# Side-chain requirements for a minibinder against a DUF2147 domain

This site poses a problem of mixed chemistry: aromatic and aliphatic side chains lie beside charged and amide groups, so a binder has to cover greasy surface without leaving polar atoms unpaired. The target is a DUF2147 domain-containing protein from Fulvitalea axinellae, and the binder has 64 residues. All structures and binding effects are computed estimates, untested by experiment.

Target sequence: MRNFLSVFFVLFASVSFAGNPKSKGIAGQWDIKGQNYTAIYQMDAYRGKYYGRLIEYTQAGKTIKGGKEDYFISDVQKSKGGGFIGKFYTPDGKEHKFTLTWKSDTELEAKIDIGGKISVEQWTKRK

Starting binder: MIYSLAALILYLNILKNDDDKVKRFPFTSEDGEKWYATYYKKDGSSIVDVYDKDGNFTESFILE

A model of the two together, with the target as the first chain:
């Protein structure tokens, strides 16, 4: 069986796939805590993958709203370890490795690998 | 991909400049115009200066 194709189809049908709540995916809005900033990301499901849009960014008490099409995370899909792997894009158009690991039913840890330097974010599901 | 000011500032905060070279990044303003930011170190801080399409300074951000 091709694992990704079969899993994606069942995930969109959604009720009790494999009995594992974490396998339901990551669509929706997330509160993000980075090193010295916070943000809100929206993860959209599309054609069996997830895409992330920046809703807002806050640092030092100043909030900047994201644009209508601020997609900077793409092609996120389930990995064999139960987390997710995808791409993070920087302004120079380069793509970087991006991983998500479940920390609880509502929390993910994101790791962004830019040239060997790992940046970490904590993601908490918004209601 | 379309870059707004917010997305650019997020990316620059994650990247963290580790040299003295001034870098310039285009982005799309709220009005759909092509604006530019410069990214550089000063006194241990990373600074972003924002310029409009005509090269006029508008604002700065300190990334710490």
């Amino acid at each position: 069986m091709r694992n990704f194709l079969s899993v994606f189809f069942v995930l969109f049908a959604s009720v009790s796939f494999a009995g594992n709540p974490k396998s339901k995916g990551i669509a929706g809005q997330w509160d993000i805590k980075g090193q010295n900033y916070t943000a809100i990301y929206q993860m959209d499901a599309y054609r069996g993958k997830y895409y992330g849009r920046l809703i807002e960014y806050t640092q030092a008490g100043k909030t900047i709203k994201g644009g209508k099409e601020d997609y900077f995370i793409s092609d996120v899909q389930k990995s064999k370890g139960g987390g997710f792997i995808g791409k993070f894009y920087t302004p120079d158009g380069k793509e970087h490795k991006f991983t998500l690991t479940w920390k609880s039913d509502t929390e993910l840890e994101a790791k962004i690998d830019i040239g060997g330097k790992i940046s970490v974010e904590q993601w908490t599901k918004r209601k | 991909m379309i870059y707004s000011l917010a997305a650019l500032i997020l990316y620059l905060n994650i990247l963290k400049n580790d040299d003295d070279k001034v870098k310039r990044f285009p982005f799309t303003s709220e009005d759909g115009e092509k604006w530019y930011a410069t990214y550089y170190k000063k006194d241990g801080s990373s600074i972003v200066d924002v310029y409009d399409k005509d090269g006029n300074f508008t604002e700065s951000f300190i990334l710490e």

Every swap is in the binder. Each mutant is built on and compared with the reference, the best design up to that point.

## Strand 4 and the aromatic contacts

What F57K+S60T produces is weaker predicted binding. Neither loop residue F57 nor S60 in strand 4 steadily contacts the target, and the mutant has no reliable pose. Contacts do not explain the loss.

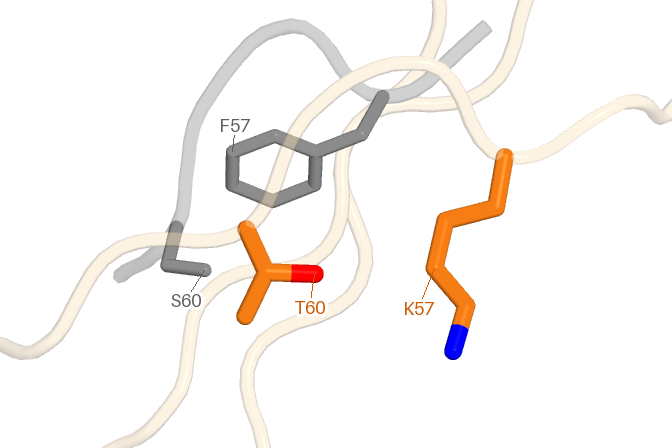
F57K+S60T laid onto the reference pose, with old side chains gray, new ones orange and no target residue (blue in close-ups) near enough to draw. In every panel, a dashed line is a polar contact in that particular model; only those that persist from model to model count as bonds in the text.

Once I14T+F61I is introduced, the design becomes a weaker binder in the model. I14 in helix 1 rests on target F88, and F61 in strand 4 covers target K62 and I64. The new contacts are uncertain, but both swaps plausibly give up hydrophobic surface.

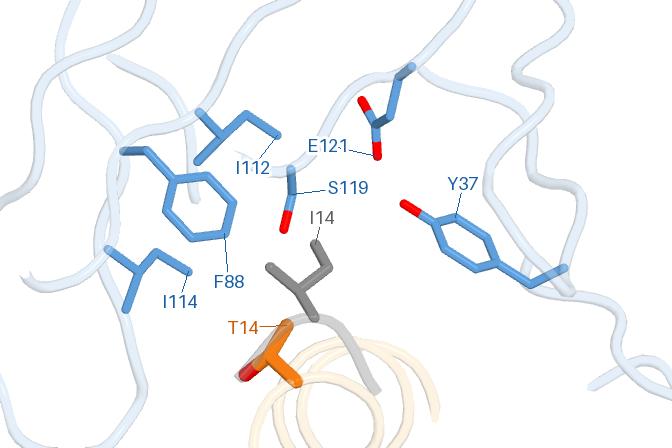
I14T with target Y37, F88, I112 and I114.

Here Y11F+L63A is examined, and predicted binding is greatly diminished. Helical Y11 lies against target F72, F88, T90 and P91, while L63 in strand 4 only grazes target Q59. No dependable pose emerges, and the missing hydroxyl or the shortened leucine could be responsible.

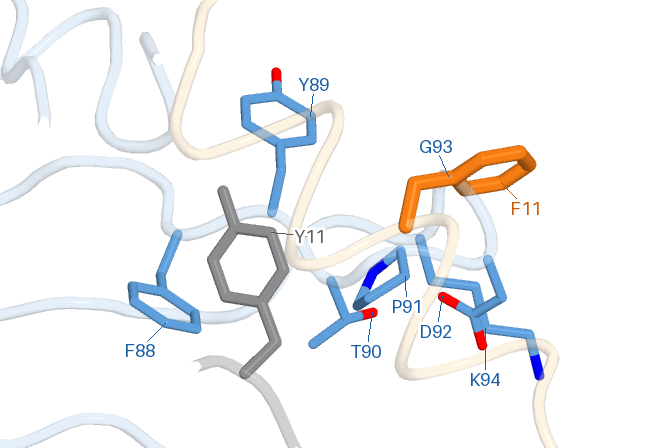
Y11F laid onto the reference pose, with target F88, T90 and P91.

With Y3F+E59P+F61V, the binder is expected to hold the target less avidly. Loop residue Y3 hydrogen-bonds to the backbone of target T90, and E59 forms a salt bridge with target K62. The mutant's placement is unclear, but phenylalanine and proline cannot supply these bonds, and valine offers less surface than F61.

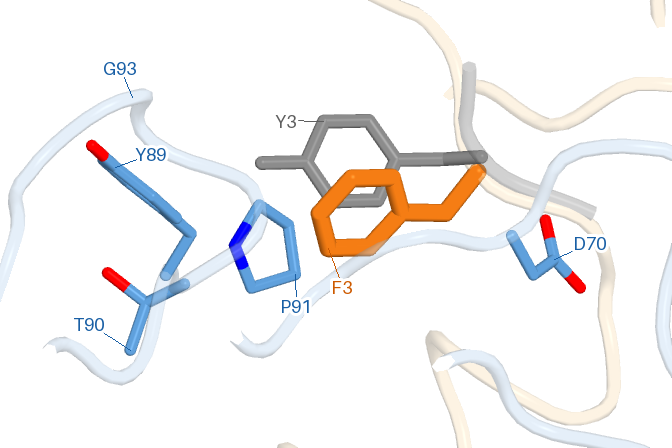
Y3F with target Y89, T90 and P91.

## The termini and loops

M1E+E64D leaves predicted binding essentially unaltered, and the reference stands. Position 1 has no steady contact before or after, and either acid at position 64 merely brushes target N36 and Q59.

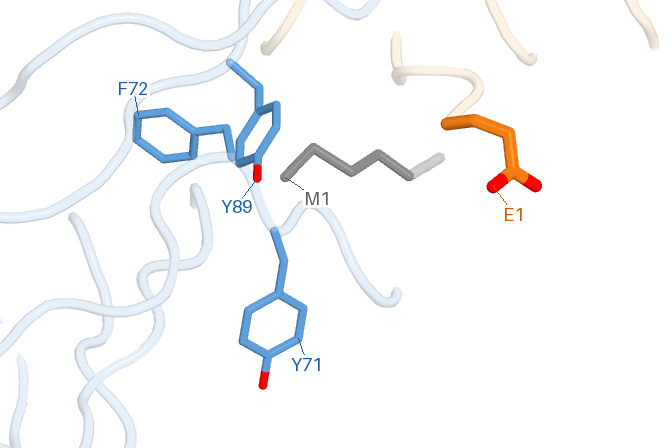
M1E with target Y71, F72 and Y89.

Once S4D+L15Q is introduced, the model gives a far weaker binder. In the loops flanking helix 1, S4 hydrogen-bonds to target D70 through both backbone and side chain, and L15 leans on target T90 and I114. The pose is unresolved, but aspartate may repel D70, and glutamine probably suits the nonpolar contact poorly.

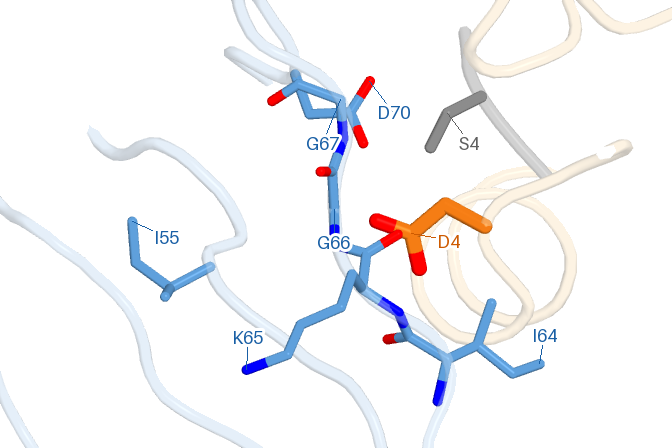
S4D laid onto the reference pose, with target G66, G67 and D70.

Next comes K16R+F25H, which sharply diminishes computed binding. Loop residue K16 only skims target Q35, N36 and K117, whereas F25 in strand 1 sits against target P91. Histidine may be too polar a partner for proline, though there is no trustworthy pose to show it.

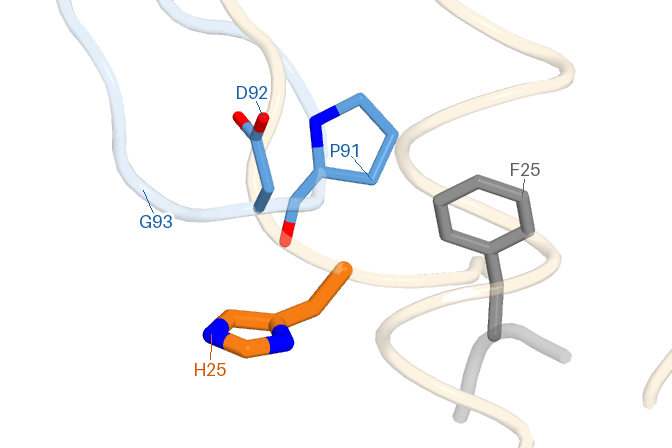
F25H laid onto the reference pose, with target P91, D92 and G93.

With S4T+F61Y, the model suggests less avid binding. T4 keeps a side-chain hydrogen bond to target D70 but loses the backbone one. Y61 covers target K62 and I64 as phenylalanine did, and binder S60 gains a backbone bond to K62. Threonine's extra methyl may disturb the loop's fit, although its effect is not isolated.

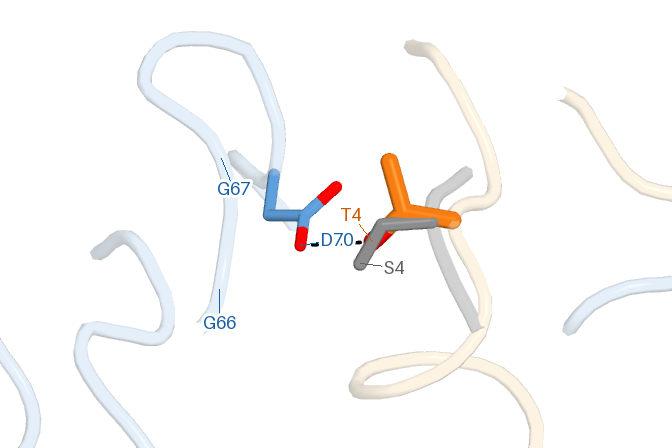
S4T with target G66, G67 and D70.

What I2N+E64S produces is about the same predicted binding. Loop position 2 remains marginal beside target D70. S64 gains a backbone hydrogen bond to target N36, and binder K16 gains a bond to target Q35. These peripheral bonds may simply replace bonds to water, and the reference is retained.

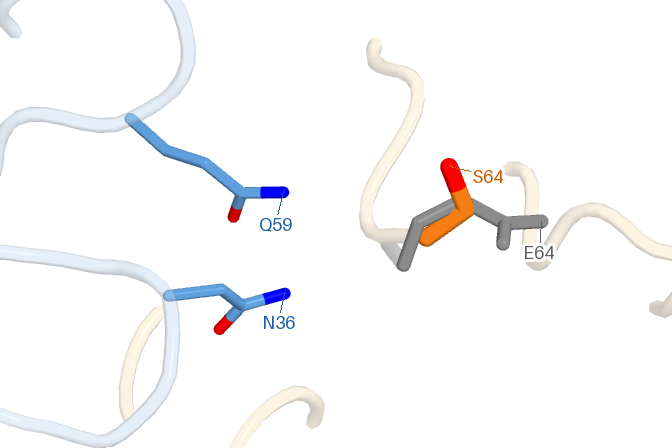
E64S with target N36 and Q59.

## Strand 4 and the face of helix 1

Once D43N+F61W+E64Q is introduced, the design becomes a tighter binder in the model. W61 keeps the contacts with target K62 and I64 and also reaches target Y57. Loop position 43 has no steady contact either way, and Q64 only grazes target N36. The larger ring is the likeliest contributor, though removing acidic charges may also matter. This mutant becomes the reference.

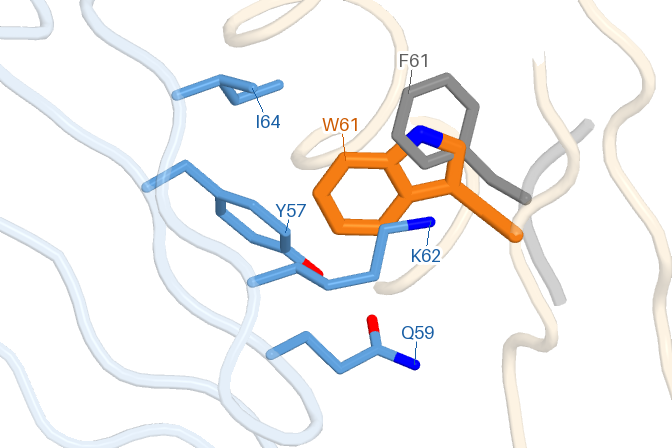
F61W with target Y57, Q59, K62 and I64.

Here E59A+L63R is examined, and predicted binding falls steeply. Alanine cannot maintain the salt bridge to target K62, and arginine puts a charge where L63 skirted target N36 and Q59. Without a reliable pose, either remains a possible cause.

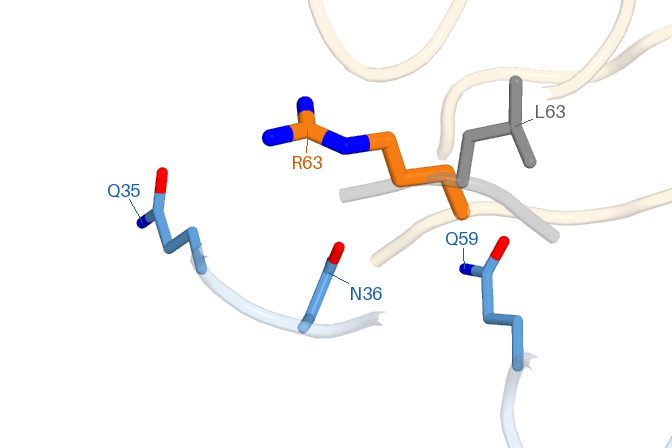
L63R with target Q35, N36 and Q59.

With L5F+K16I, the binder is predicted to bind less avidly. F5 in helix 1 meets target I64 as leucine did, and I16 settles against target K117, which lysine hardly reached. However, binder W61 loses target Y57, a loss that may outweigh the added contact.

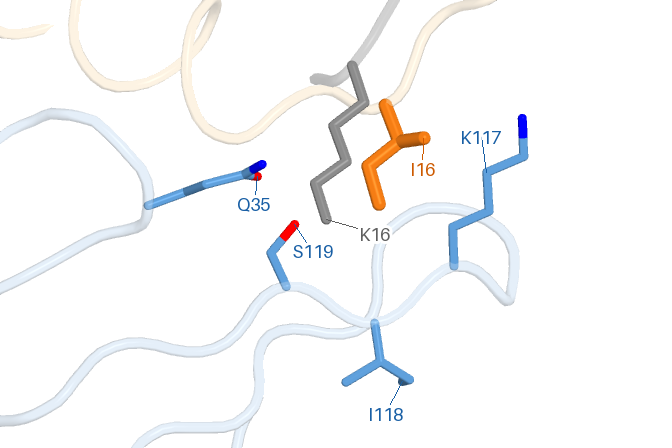
K16I with target Q35, K117, I118 and S119.

L10I+Q64S produces much weaker predicted binding. Helical L10 nestles among target Y37, Y41, L54, Y57 and F72, while Q64 is peripheral. The mutant cannot be placed with confidence. Serine at position 64 appeared in an earlier neutral mutant, so suspicion falls on isoleucine, whose branch near the backbone may not fit this pocket.

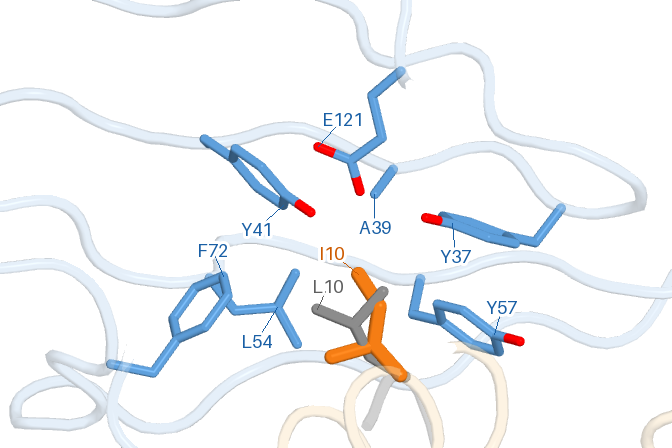
L10I with target Y37, Y41, L54, Y57 and F72.

## The ends of helix 1 and adjoining residues

Once A7F+D18L is introduced, the model gives a tighter binder. Helical A7 touches target D70, whereas F7 extends to target F72, T90 and P91, and binder L8 loses its contact with P91. Loop position 18 trades a salt bridge with target K117 for nonpolar contact with target I114 and K117. Both swaps plausibly bury more hydrophobic surface, and both enter the reference.

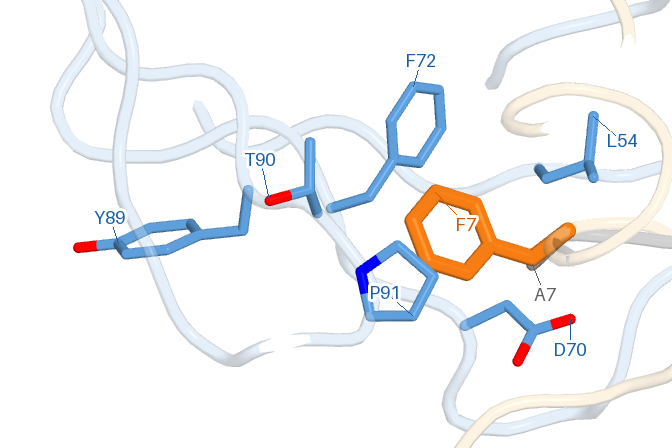
A7F with target D70, F72, T90 and P91.

Here S4P+K21E is examined, and computed binding is greatly diminished. S4 in this reference hydrogen-bonds to target D70 and the backbone of target G67. Proline, lacking both a hydroxyl and a backbone NH, only rests against D70. Loop position 21 has no steady contact either way, so the lost bonds are the likelier cause.

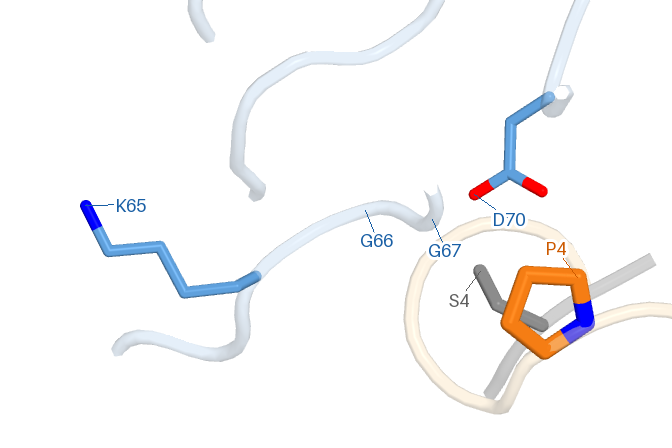
S4P with target G66, G67 and D70.

With M1I+Q64W, the binder is expected to bind far less avidly. M1 now lies against target Y89, and Q64 scarcely reaches target N36. Branching at one terminus or bulk at the other might interfere, but no clear pose is available to explain so large a loss.

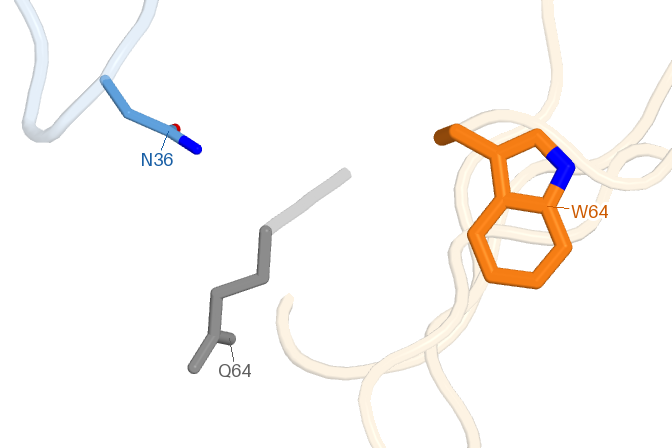
Q64W laid onto the reference pose, with target N36.

What I14L+N17D produces is tighter predicted binding. I14 makes only glancing contacts in this reference, while L14 seats against target Y37 and F88 and forms a backbone hydrogen bond to target K117. Loop position 17 exchanges a hydrogen bond to target Q35 for a salt bridge with K117. Better fit and charge pairing may both contribute, and both swaps are carried forward.

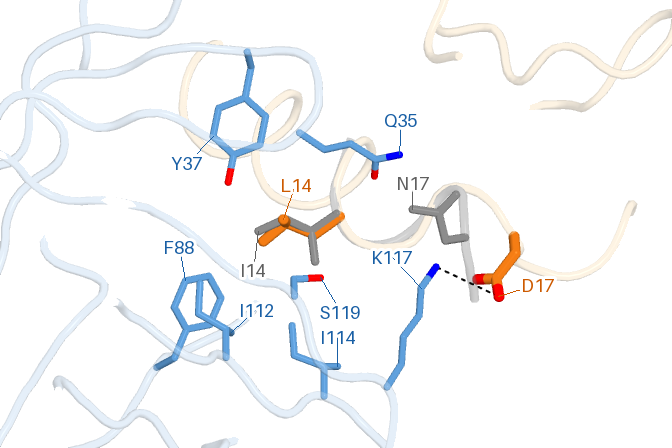
I14L+N17D with target Q35, Y37, F88 and K117.

Once S4P+E59D is introduced, the design becomes a much weaker binder in the model. D59 preserves the salt bridge to target K62, but P4 again forfeits the hydrogen bonds to target G67 and D70. Binder I9 gains target I64, while binder L10 loses target L54. Recurrence with a different partner swap further implicates proline.

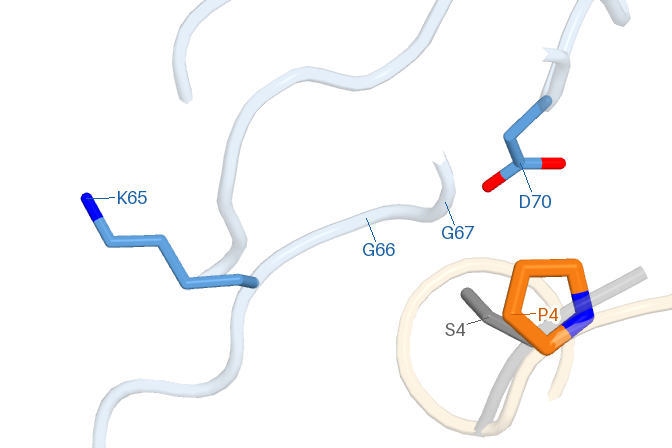
S4P with target K65, G66, G67 and D70.

## The resulting interface

The best design carries A7F+I14L+N17D+D18L+D43N+F61W+E64Q. Its predicted binding is far stronger than that of the starting binder, and its interface is modeled with confidence.

Final binder: MIYSLAFLILYLNLLKDLDDKVKRFPFTSEDGEKWYATYYKKNGSSIVDVYDKDGNFTESWILQ

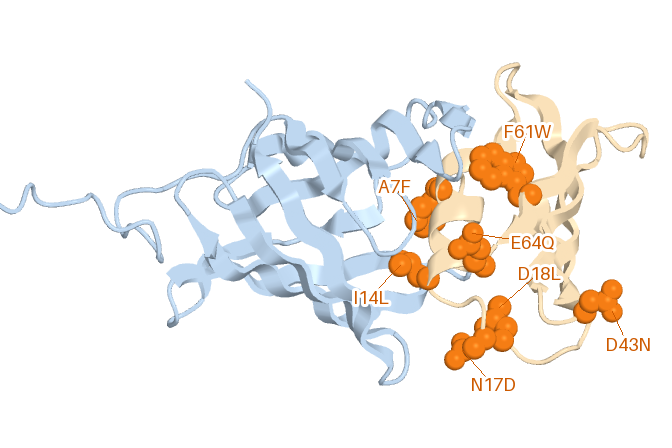
The whole final complex, with the target pale blue, the binder pale orange and side chains that differ from the start as orange spheres.

The predictions favor a closely fitted hydrophobic face on helix 1, although swaps made together leave individual contributions inferred. Binder L10 occupies the pocket of target Y37, Y41, L54, Y57 and F72, and L14 meets target Y37 and F88. Aromatic F7 and Y11 cover target T90 and P91, with nonpolar L15 on target I114. On strand 4, a large ring at position 61 spans target Y57, K62 and I64.

Around this core, the models favor matched polar groups: serine at binder position 4 for target G67 and D70, and acids at 17 and 59 for target K117 and K62. Binder N13, never varied, hydrogen-bonds to target N36, Y57 and Q59.

The predictions argue against proline, aspartate or threonine at binder position 4, isoleucine at 10, smaller side chains at 61, loss of the acid at 59, and more polar residues at 14, 15 or 25. Extra hydrogen bonds at the rim bring no evident computed gain on their own.